# An antibody Fv against an integrase DNA-binding domain

The binder covered a helix, a short loop and the following helix on an integrase DNA-binding domain-containing protein from Pseudomonadota. This surface mixed aliphatic side chains with polar and charged ones. All structures and binding outcomes here were predicted by computer, not measured.

Target sequence: MALPRQKLTFERIRKFALSEGKTQAFLWDADVTSLACRATRGTKAFVFQSVYAGKTLRMTIGNINDWRIDDARAEARRLQTLIDTGIDPRIAKAEKNC

Starting Fv: VH: QVQLVQSGAEVKKPGSSVKVSCKASGGSSSGYTISWVRQAPGQGLEWMGGIDISKGTTNYAQKFQGRVTITADESTSTAYMELSSLRSEDTAVYYCARGPIWDRTLELLAVWGQGTMVTVSS VL: QSVLTQPPSVSGAPGQRVTISCTGGNSNIGAGYYVHWYQQLPGAAPKLLIYGGSNRPSGVPDRFSGSQSGTSASLAITGLQADDEADYYCQSTDDSTRAFFFGGGTQLTVL

Modelled complex:
């Protein structure tokens, strides 16, 4: 049932569909292991998922209509480098008035 | 998991140059910066400059402008710092440190190398 | 000369609380830049202790805390332990050059 990892392409994302009865499904990138395309009813988004402090962390990067695949990969790599050094990537979004 | 390993100690004469390497291992191969920070014996930390390892964009502290050159090889995850026209006052431990892509909220140094002692004496 | 001012030394007894101040200006902390703190144990490389004013990296115990307001920041250490004896540096960014700079450092002695 879980799909093997494949390199995300425009064509694979376009064909990726939410199975009936499901609320979401994920197509995981083979190039950047923390990146996936998430399909929900009517929308597809790039998501980042990794482990931070022993717990699964998932963040939405953005809608596939607003993000190029290579830009999503770069963002996922950036978020992973924060985790790799012990930094919570969610802090960047909480930013200037903390 | 992320480690920075620096090249070994160096003894240099005044007027010469030194080039210190810093190899990153573990974690992602891109999406970070490397800074160089020195510490003279008994003194505090002094930021010298840094580089975005993927873009090659550098920023140098004004004090070292013209004497320091920071470069990177993204394919080997290695950064280099070269300091020219060495003086005895340049005797210090030189650290490399890895930080996030430069962004107002995350201009910090998350993981540090072990340090490289550079001694300048005649 | 350091643009960020820290006391040169502070001391405390085991189990007590100490604070270390870091005072900057309108071109760094006051311009909205965060303060980050580093611990340097004797003979060791510095280690990130607090980032973004108040956040702990994974692995740093919660007896270390940070805050910042206006042009100043503070590091607090509670439940002081002998192993906390170290030098502590604050760091921020200059708004005009985007250069990093450190405070002069604070030597913490545990008595």
């Amino acid at each position: 049932m879980a799909l093997p990892r494949q390199k995300l392409t425009f064509e694979r994302i376009r064909k990726f569909a939410l199975s009936e009865g499901k609320t979401q499904a994920f197509l995981w990138d083979a190039d950047v292991t923390s990146l996936a395309c998430r399909a929900t009813r009517g929308t597809k988004a790039f998501v980042f998922q990794s482990v931070y402090a022993g717990k699964t962390l998932r963040m939405t990067i953005g809608n596939i209509n607003d993000w190029r695949i290579d830009d999503a990969r770069a963002e996922a790599r950036r978020l992973q480098t924060l985790i790799d050094t012990g930094i919570d990537p969610r802090i960047a979004k909480a930013e200037k008035n903390c | 998991q992320v480690q920075l390993v620096q090249s070994g100690a160096e003894v240099k004469k005044p007027g010469s140059s030194v080039k210190v390497s810093c190899k990153a291992s573990g974690g992602s191969s891109s999406g970070y910066t490397i800074s160089w920070v020195r510490q003279a014996p008994g003194q505090g930390l002094e930021w010298m400059g840094g580089i975005d390892i993927s873009k090659g964009t550098t920023n140098y502290a004004q004090k070292f402008q013209g004497r320091v050159t920071i470069t990177a090889d993204e394919s080997t995850s290695t950064a280099y710092m070269e300091l020219s026209s060495l003086r005895s006052e340049d005797t210090a431990v030189y650290y490399c440190a890895r930080g996030p892509i430069w962004d107002r909220t995350l201009e910090l140094l998350a993981v540090w190398g072990q340090g490289t002692m550079v001694t300048v004496s005649s | 000369q350091s643009v960020l001012t820290q006391p040169p030394s502070v001391s405390g007894a085991p189990g007590q609380r100490v604070t270390i101040s870091c005072t900057g200006g309108n071109s760094n902390i006051g311009a909205g830049y965060y303060v980050h703190w580093y611990q340097q144990l004797p003979g060791a490389a510095p280690k990130l202790l607090i980032y973004g004013g108040s956040n702990r990296p994974s692995g740093v115990p919660d007896r270390f805390s940070g805050s910042q307001s206006g042009t100043s920041a503070s590091l607090a250490i509670t439940g002081l332990q002998a192993d906390d004896e170290a030098d502590y540096y604050c760091q921020s960014t200059d708004d005009s050059t985007r250069a990093f700079f450190f405070g002069g450092g604070t030597q913490l002695t545990v008595l």

HC and LC mark the binder's heavy and light chains, each numbered sequentially, and residues without a chain label belong to the target. Each mutant was made from, and compared with, the baseline, meaning the best design up to that point.

## The light-chain loops and the edge of CDR-H1

LC N55Y left computed binding about where it was. In CDR-L2, the asparagine and the tyrosine both rested against target Ile91, so the ring found no new partner. The starting design remained the baseline.

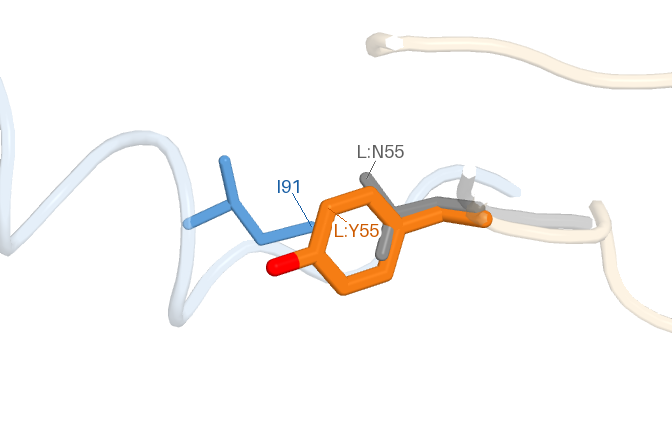
LC N55Y beside target Ile91, with the old side chain in gray, the new one in orange and the target in blue. In every panel, a dashed line is a polar contact in that particular model; only those that persist from model to model count as bonds in the text.

With HC G27N + LC Y34M, computed binding went down. HC Gly27 in CDR-H1 had only grazed Asp84, as LC Tyr34 in CDR-L1 had grazed Glu95. The mutant could not be placed reliably on the target, leaving the loss unexplained.

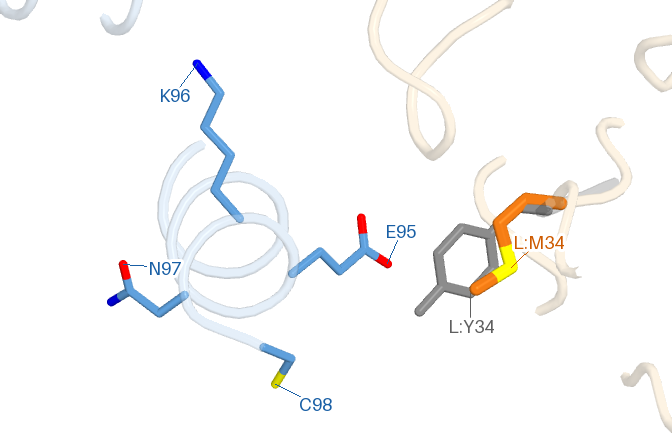
LC Y34M with target Glu95, Lys96, Asn97 and Cys98.

LC P57Q raised computed binding and was carried forward. The CDR-L2 proline had scarcely reached Gly86, whereas glutamine lay against it and hydrogen-bonded to the backbone of Thr85. Carbonyls at the end of a helix are often free to accept a hydrogen bond, which probably suited the amide. Elsewhere, HC Arg98 met Thr85 and HC Ala110 met Ile87, while HC Ile101 left Arg78 and LC Ser58 lost its backbone bond to Gly86.

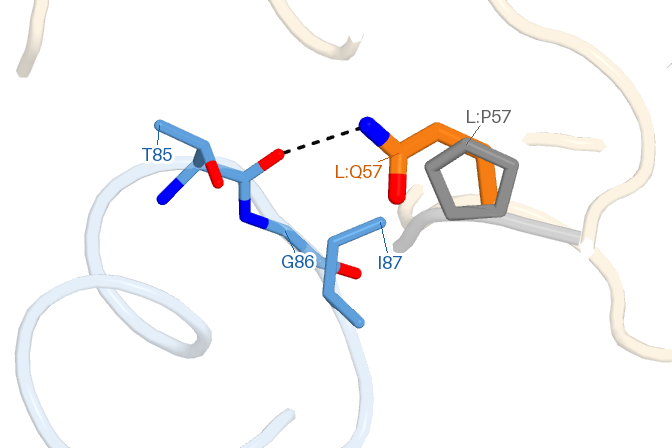
LC P57Q with target Thr85, Gly86 and Ile87.

HC G27N + HC S30D + LC Q57N sent computed binding far down, and no dependable pose emerged. The HC positions had only brushed Asp84 and Thr81. Asparagine, a methylene shorter than glutamine, may have fallen short of the Thr85 backbone, but the CDR-H1 mutations could also have been responsible.

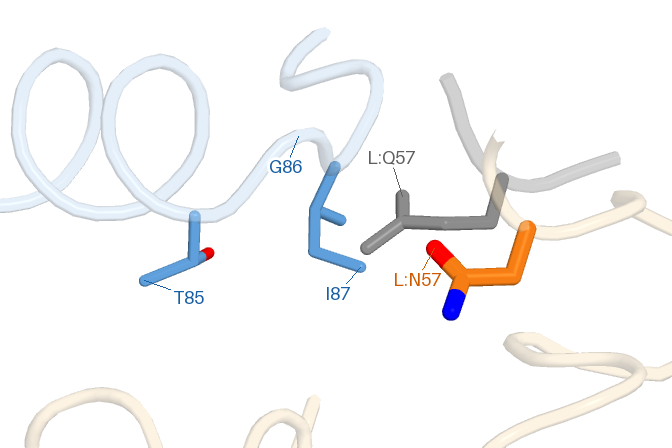
LC Q57N with target Thr85, Gly86 and Ile87.

## The helix from Arg77 to Thr85, and nearby Asp88

Computed binding went up with HC G31R + HC R98W + LC N55R, which became the baseline. HC Arg31 in CDR-H1 leaned on Arg78, where glycine had offered a backbone hydrogen bond to Thr81. HC Trp98 in CDR-H3 covered Thr81 as well as Thr85. LC Arg55 turned what had become a faint touch on Ile91 into packing and formed a salt bridge with Asp88, a natural pairing for a long side chain with a positive tip.

HC Ser29 and HC Ile101 gained Arg77 and Arg78 respectively, and HC Leu106 traded Leu82 for Ile91, while HC Val2 and HC Ser28 let go of Asp84. No single mutation could be credited.

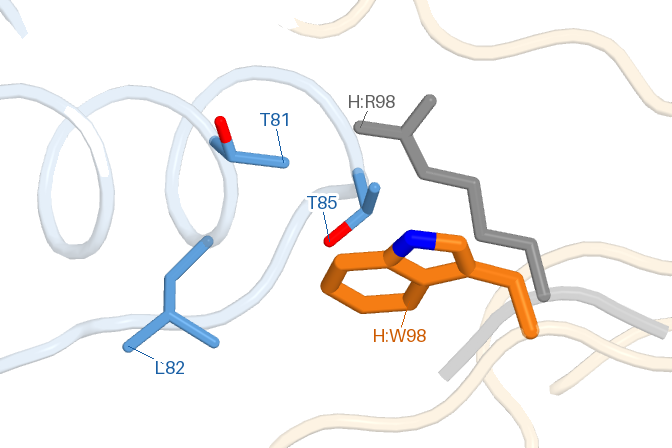
HC R98W with target Thr81, Leu82 and Thr85.

HC R31L + HC W98R took computed binding up, and both mutations were kept. HC Leu31 lay against Arg77 as well as Arg78 and recovered the backbone bond to Thr81. Leucine plausibly suited the aliphatic stems of these arginines without bringing another positive charge. The restored HC Arg98 touched only Thr85, while HC Val2 regained its packing and HC Ser28 its hydrogen bonding with Asp84. Either mutation could have driven the gain.

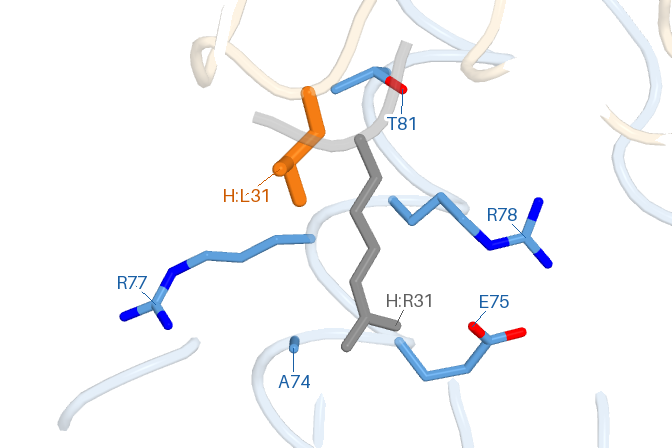
HC R31L with target Ala74, Glu75, Arg77, Arg78 and Thr81.

## The patch around Ile87 and Ile91

For HC G27H + LC Y51L, computed binding fell steeply, with no trustworthy pose. The framework residue LC Tyr51 had packed against Ile87 and Ile91 and hydrogen-bonded to the Asp88 backbone. Leucine lacks both ring and hydroxyl, a likely cost, although the histidine introduced near Asp84 may have contributed.

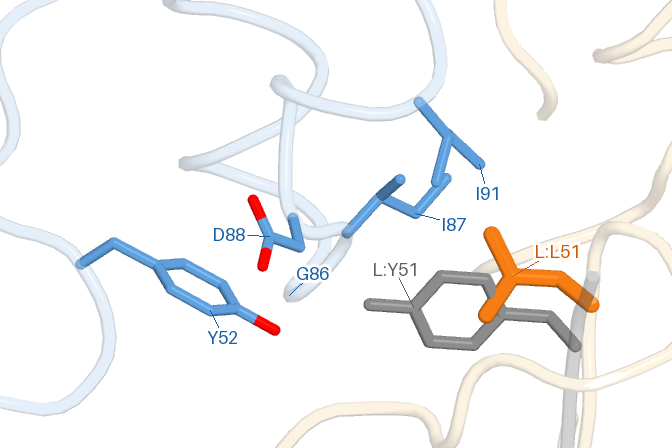
LC Y51L with target Tyr52, Gly86, Ile87, Asp88 and Ile91.

HC R98Y + LC Y51N + LC S58Q also drove computed binding far down. HC Tyr98 kept the Thr85 contact, but LC Asn51 merely skimmed Ile87, giving up Ile91 and the Asp88 bond. HC Val2, HC Leu31 and HC Ala110 each lost some packing. Polar contacts appeared, from the LC Gln58 backbone to Gly86, HC Ser29 to Arg77 and Thr81, and LC Arg55 to Glu95, but apparently could not compensate.

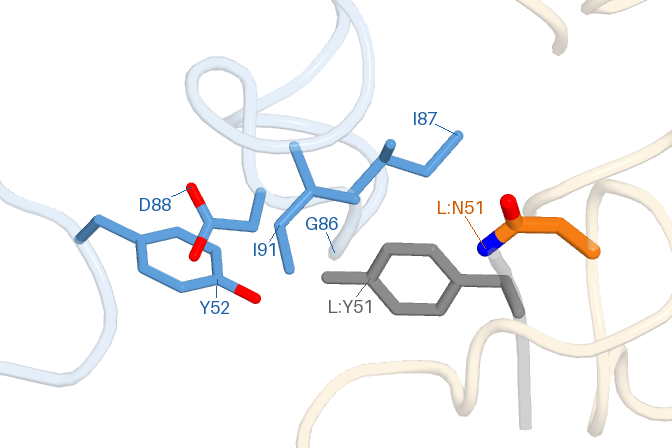
LC Y51N with target Tyr52, Gly86, Ile87, Asp88 and Ile91.

## The two helices and their connecting loop

HC L31V + LC Y34H lowered computed binding. The shorter valine held Arg78 and the backbone bond to Thr81 but missed Arg77. LC Tyr34, which in this baseline packed against Glu95 and hydrogen-bonded to it, gave way to a histidine with no lasting contact. Lost reach at either site could explain the decline.

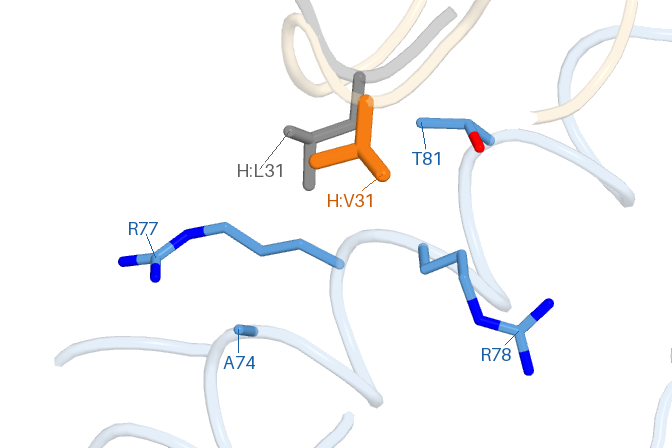
HC L31V with target Ala74, Arg77, Arg78 and Thr81.

Computed binding went down with HC L109F + LC R55L + LC Q57P. LC Leu55 still met Ile91 but could not pair with Asp88, and proline gave up the bond to Thr85. The backbone bond from LC Ser58 to Gly86 returned, while HC Leu108 left Ile87. Neither residue at HC 109 engaged the target steadily, so the lost polar contacts seemed the likelier cause.

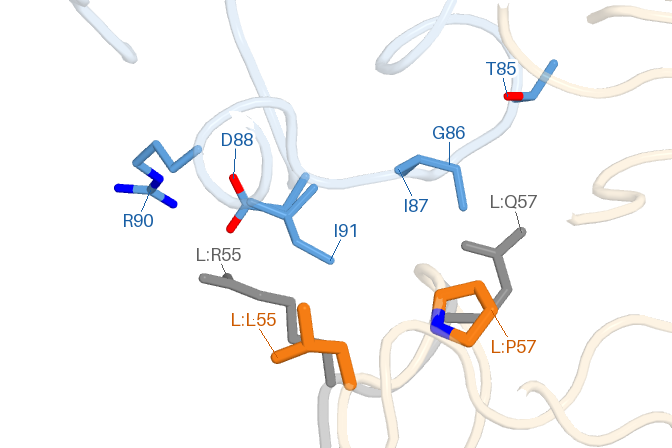
LC R55L + LC Q57P with target Thr85, Gly86, Ile87, Asp88, Arg90 and Ile91.

HC L31N alone brought a large drop in computed binding. The backbone bond to Thr81 survived, but packing against Arg77 and Arg78 vanished. Since asparagine is close to leucine in size, this suggested that leucine's nonpolar surface was what mattered.

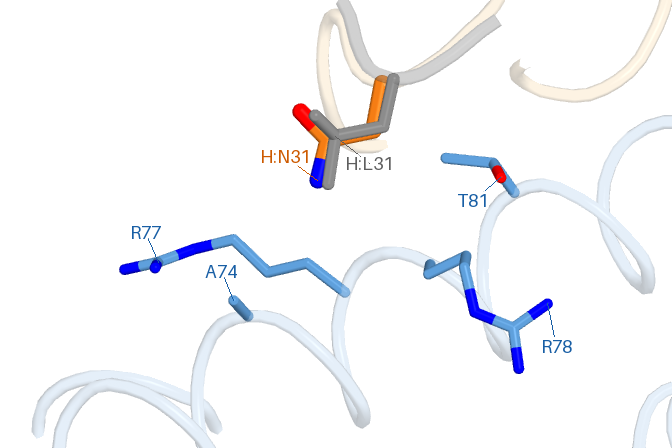
HC L31N with target Ala74, Arg77, Arg78 and Thr81.

With LC Y51H, computed binding went down sharply. Histidine preserved the Ile87 contact and the Asp88 backbone bond but did not reach Ile91. LC Arg55 packed against Asp88 and came close to the like-charged Arg90. Poorer coverage by the smaller, more polar ring, perhaps with some repulsion, probably accounted for the loss.

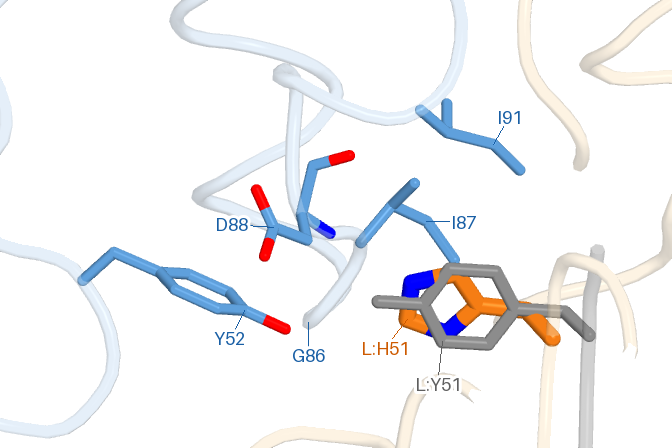
LC Y51H with target Tyr52, Gly86, Ile87, Asp88 and Ile91.

## CDR-H3 and its surroundings

HC R104Y + LC G52T reduced computed binding. HC 104 had no stable target contact before or after, LC 52 in CDR-L2 stayed at the fringe of Ile91, and HC Leu106 gained Ile87. These contacts did not explain the result.

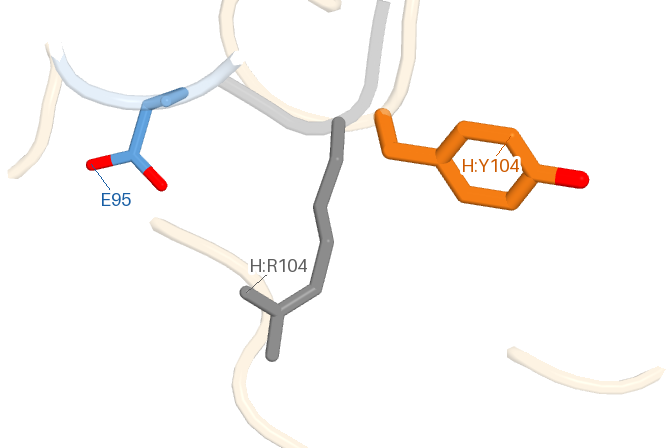
HC R104Y with target Glu95.

After HC S28H + HC A110L, computed binding was far lower and the pose uncertain. HC Ser28 had bonded to Asp84 through both backbone and side chain, and HC Ala110 had sat against Ile87. Either small residue may have occupied a space too tight for its replacement.

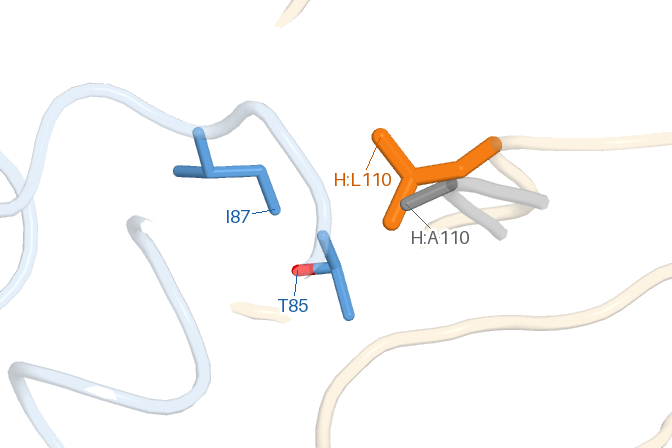
HC A110L with target Thr85 and Ile87.

HC S29D + HC L108Y + LC Y51R cut computed binding heavily and yielded no reliable complex. HC Ser29 had lightly touched Arg77 and Thr81, while HC Leu108 and LC Tyr51 had both packed against Ile87. Added bulk and charge around that isoleucine were plausible causes, though not separable from the new aspartate.

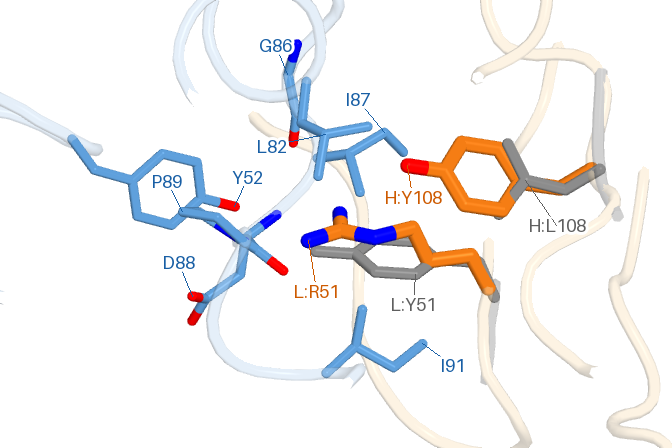
LC Y51R + HC L108Y, laid onto the baseline's pose, with target Leu82, Ile87, Asp88 and Ile91 among the residues drawn.

LC G52L moved computed binding down. Glycine had hardly touched Ile91, whereas leucine reached Glu95, and HC Leu106 picked up Ala92. However, LC Tyr51 lost Ile91 and LC Arg55 lost its Asp88 salt bridge, suggesting that the added bulk displaced useful neighbors.

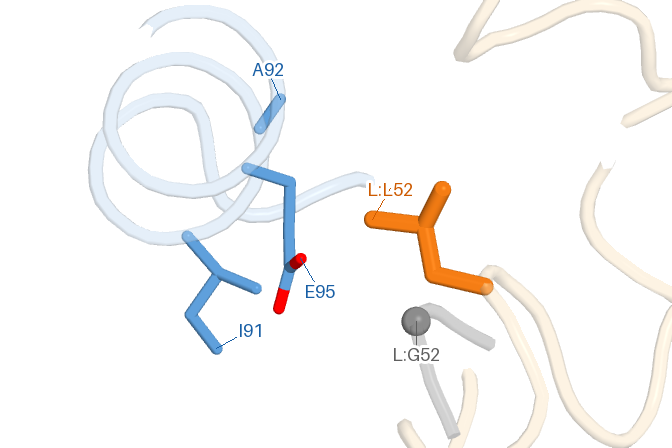
LC G52L with target Ile91, Ala92 and Glu95.

## The interface as a whole

The best design carried HC G31L + LC N55R + LC P57Q. Its computed binding was far above that of the start, and its interface was predicted with moderate confidence.

Final Fv: VH: QVQLVQSGAEVKKPGSSVKVSCKASGGSSSLYTISWVRQAPGQGLEWMGGIDISKGTTNYAQKFQGRVTITADESTSTAYMELSSLRSEDTAVYYCARGPIWDRTLELLAVWGQGTMVTVSS VL: QSVLTQPPSVSGAPGQRVTISCTGGNSNIGAGYYVHWYQQLPGAAPKLLIYGGSRRQSGVPDRFSGSQSGTSASLAITGLQADDEADYYCQSTDDSTRAFFFGGGTQLTVL

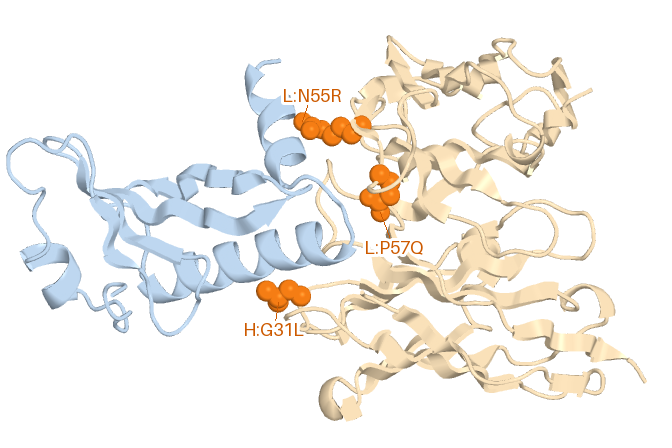
The final complex, with the target in pale blue, the binder in pale orange and side chains that differ from the start as orange spheres.

The predictions favored nonpolar packing bordered by well-placed polar groups. Single mutations gave the clearest support to leucine at HC 31 against Arg77 and Arg78, tyrosine at LC 51 across Ile87 and Ile91, and glutamine at LC 57 reaching the Thr85 backbone. Support for arginine at LC 55 beside Asp88, tyrosine at LC 34 beside Glu95, and small residues at HC 28 and HC 110 came only from combined mutations. In CDR-H3, HC Pro100, HC Leu106, HC Leu108 and HC Val111 supplied nonpolar cover for Leu82, Thr85, Ile87 and Ile91.

The predictions argued against a short polar side chain at HC 31, any of the tested replacements for LC Tyr51, and bulk at LC 52, where a new contact came at the expense of established ones.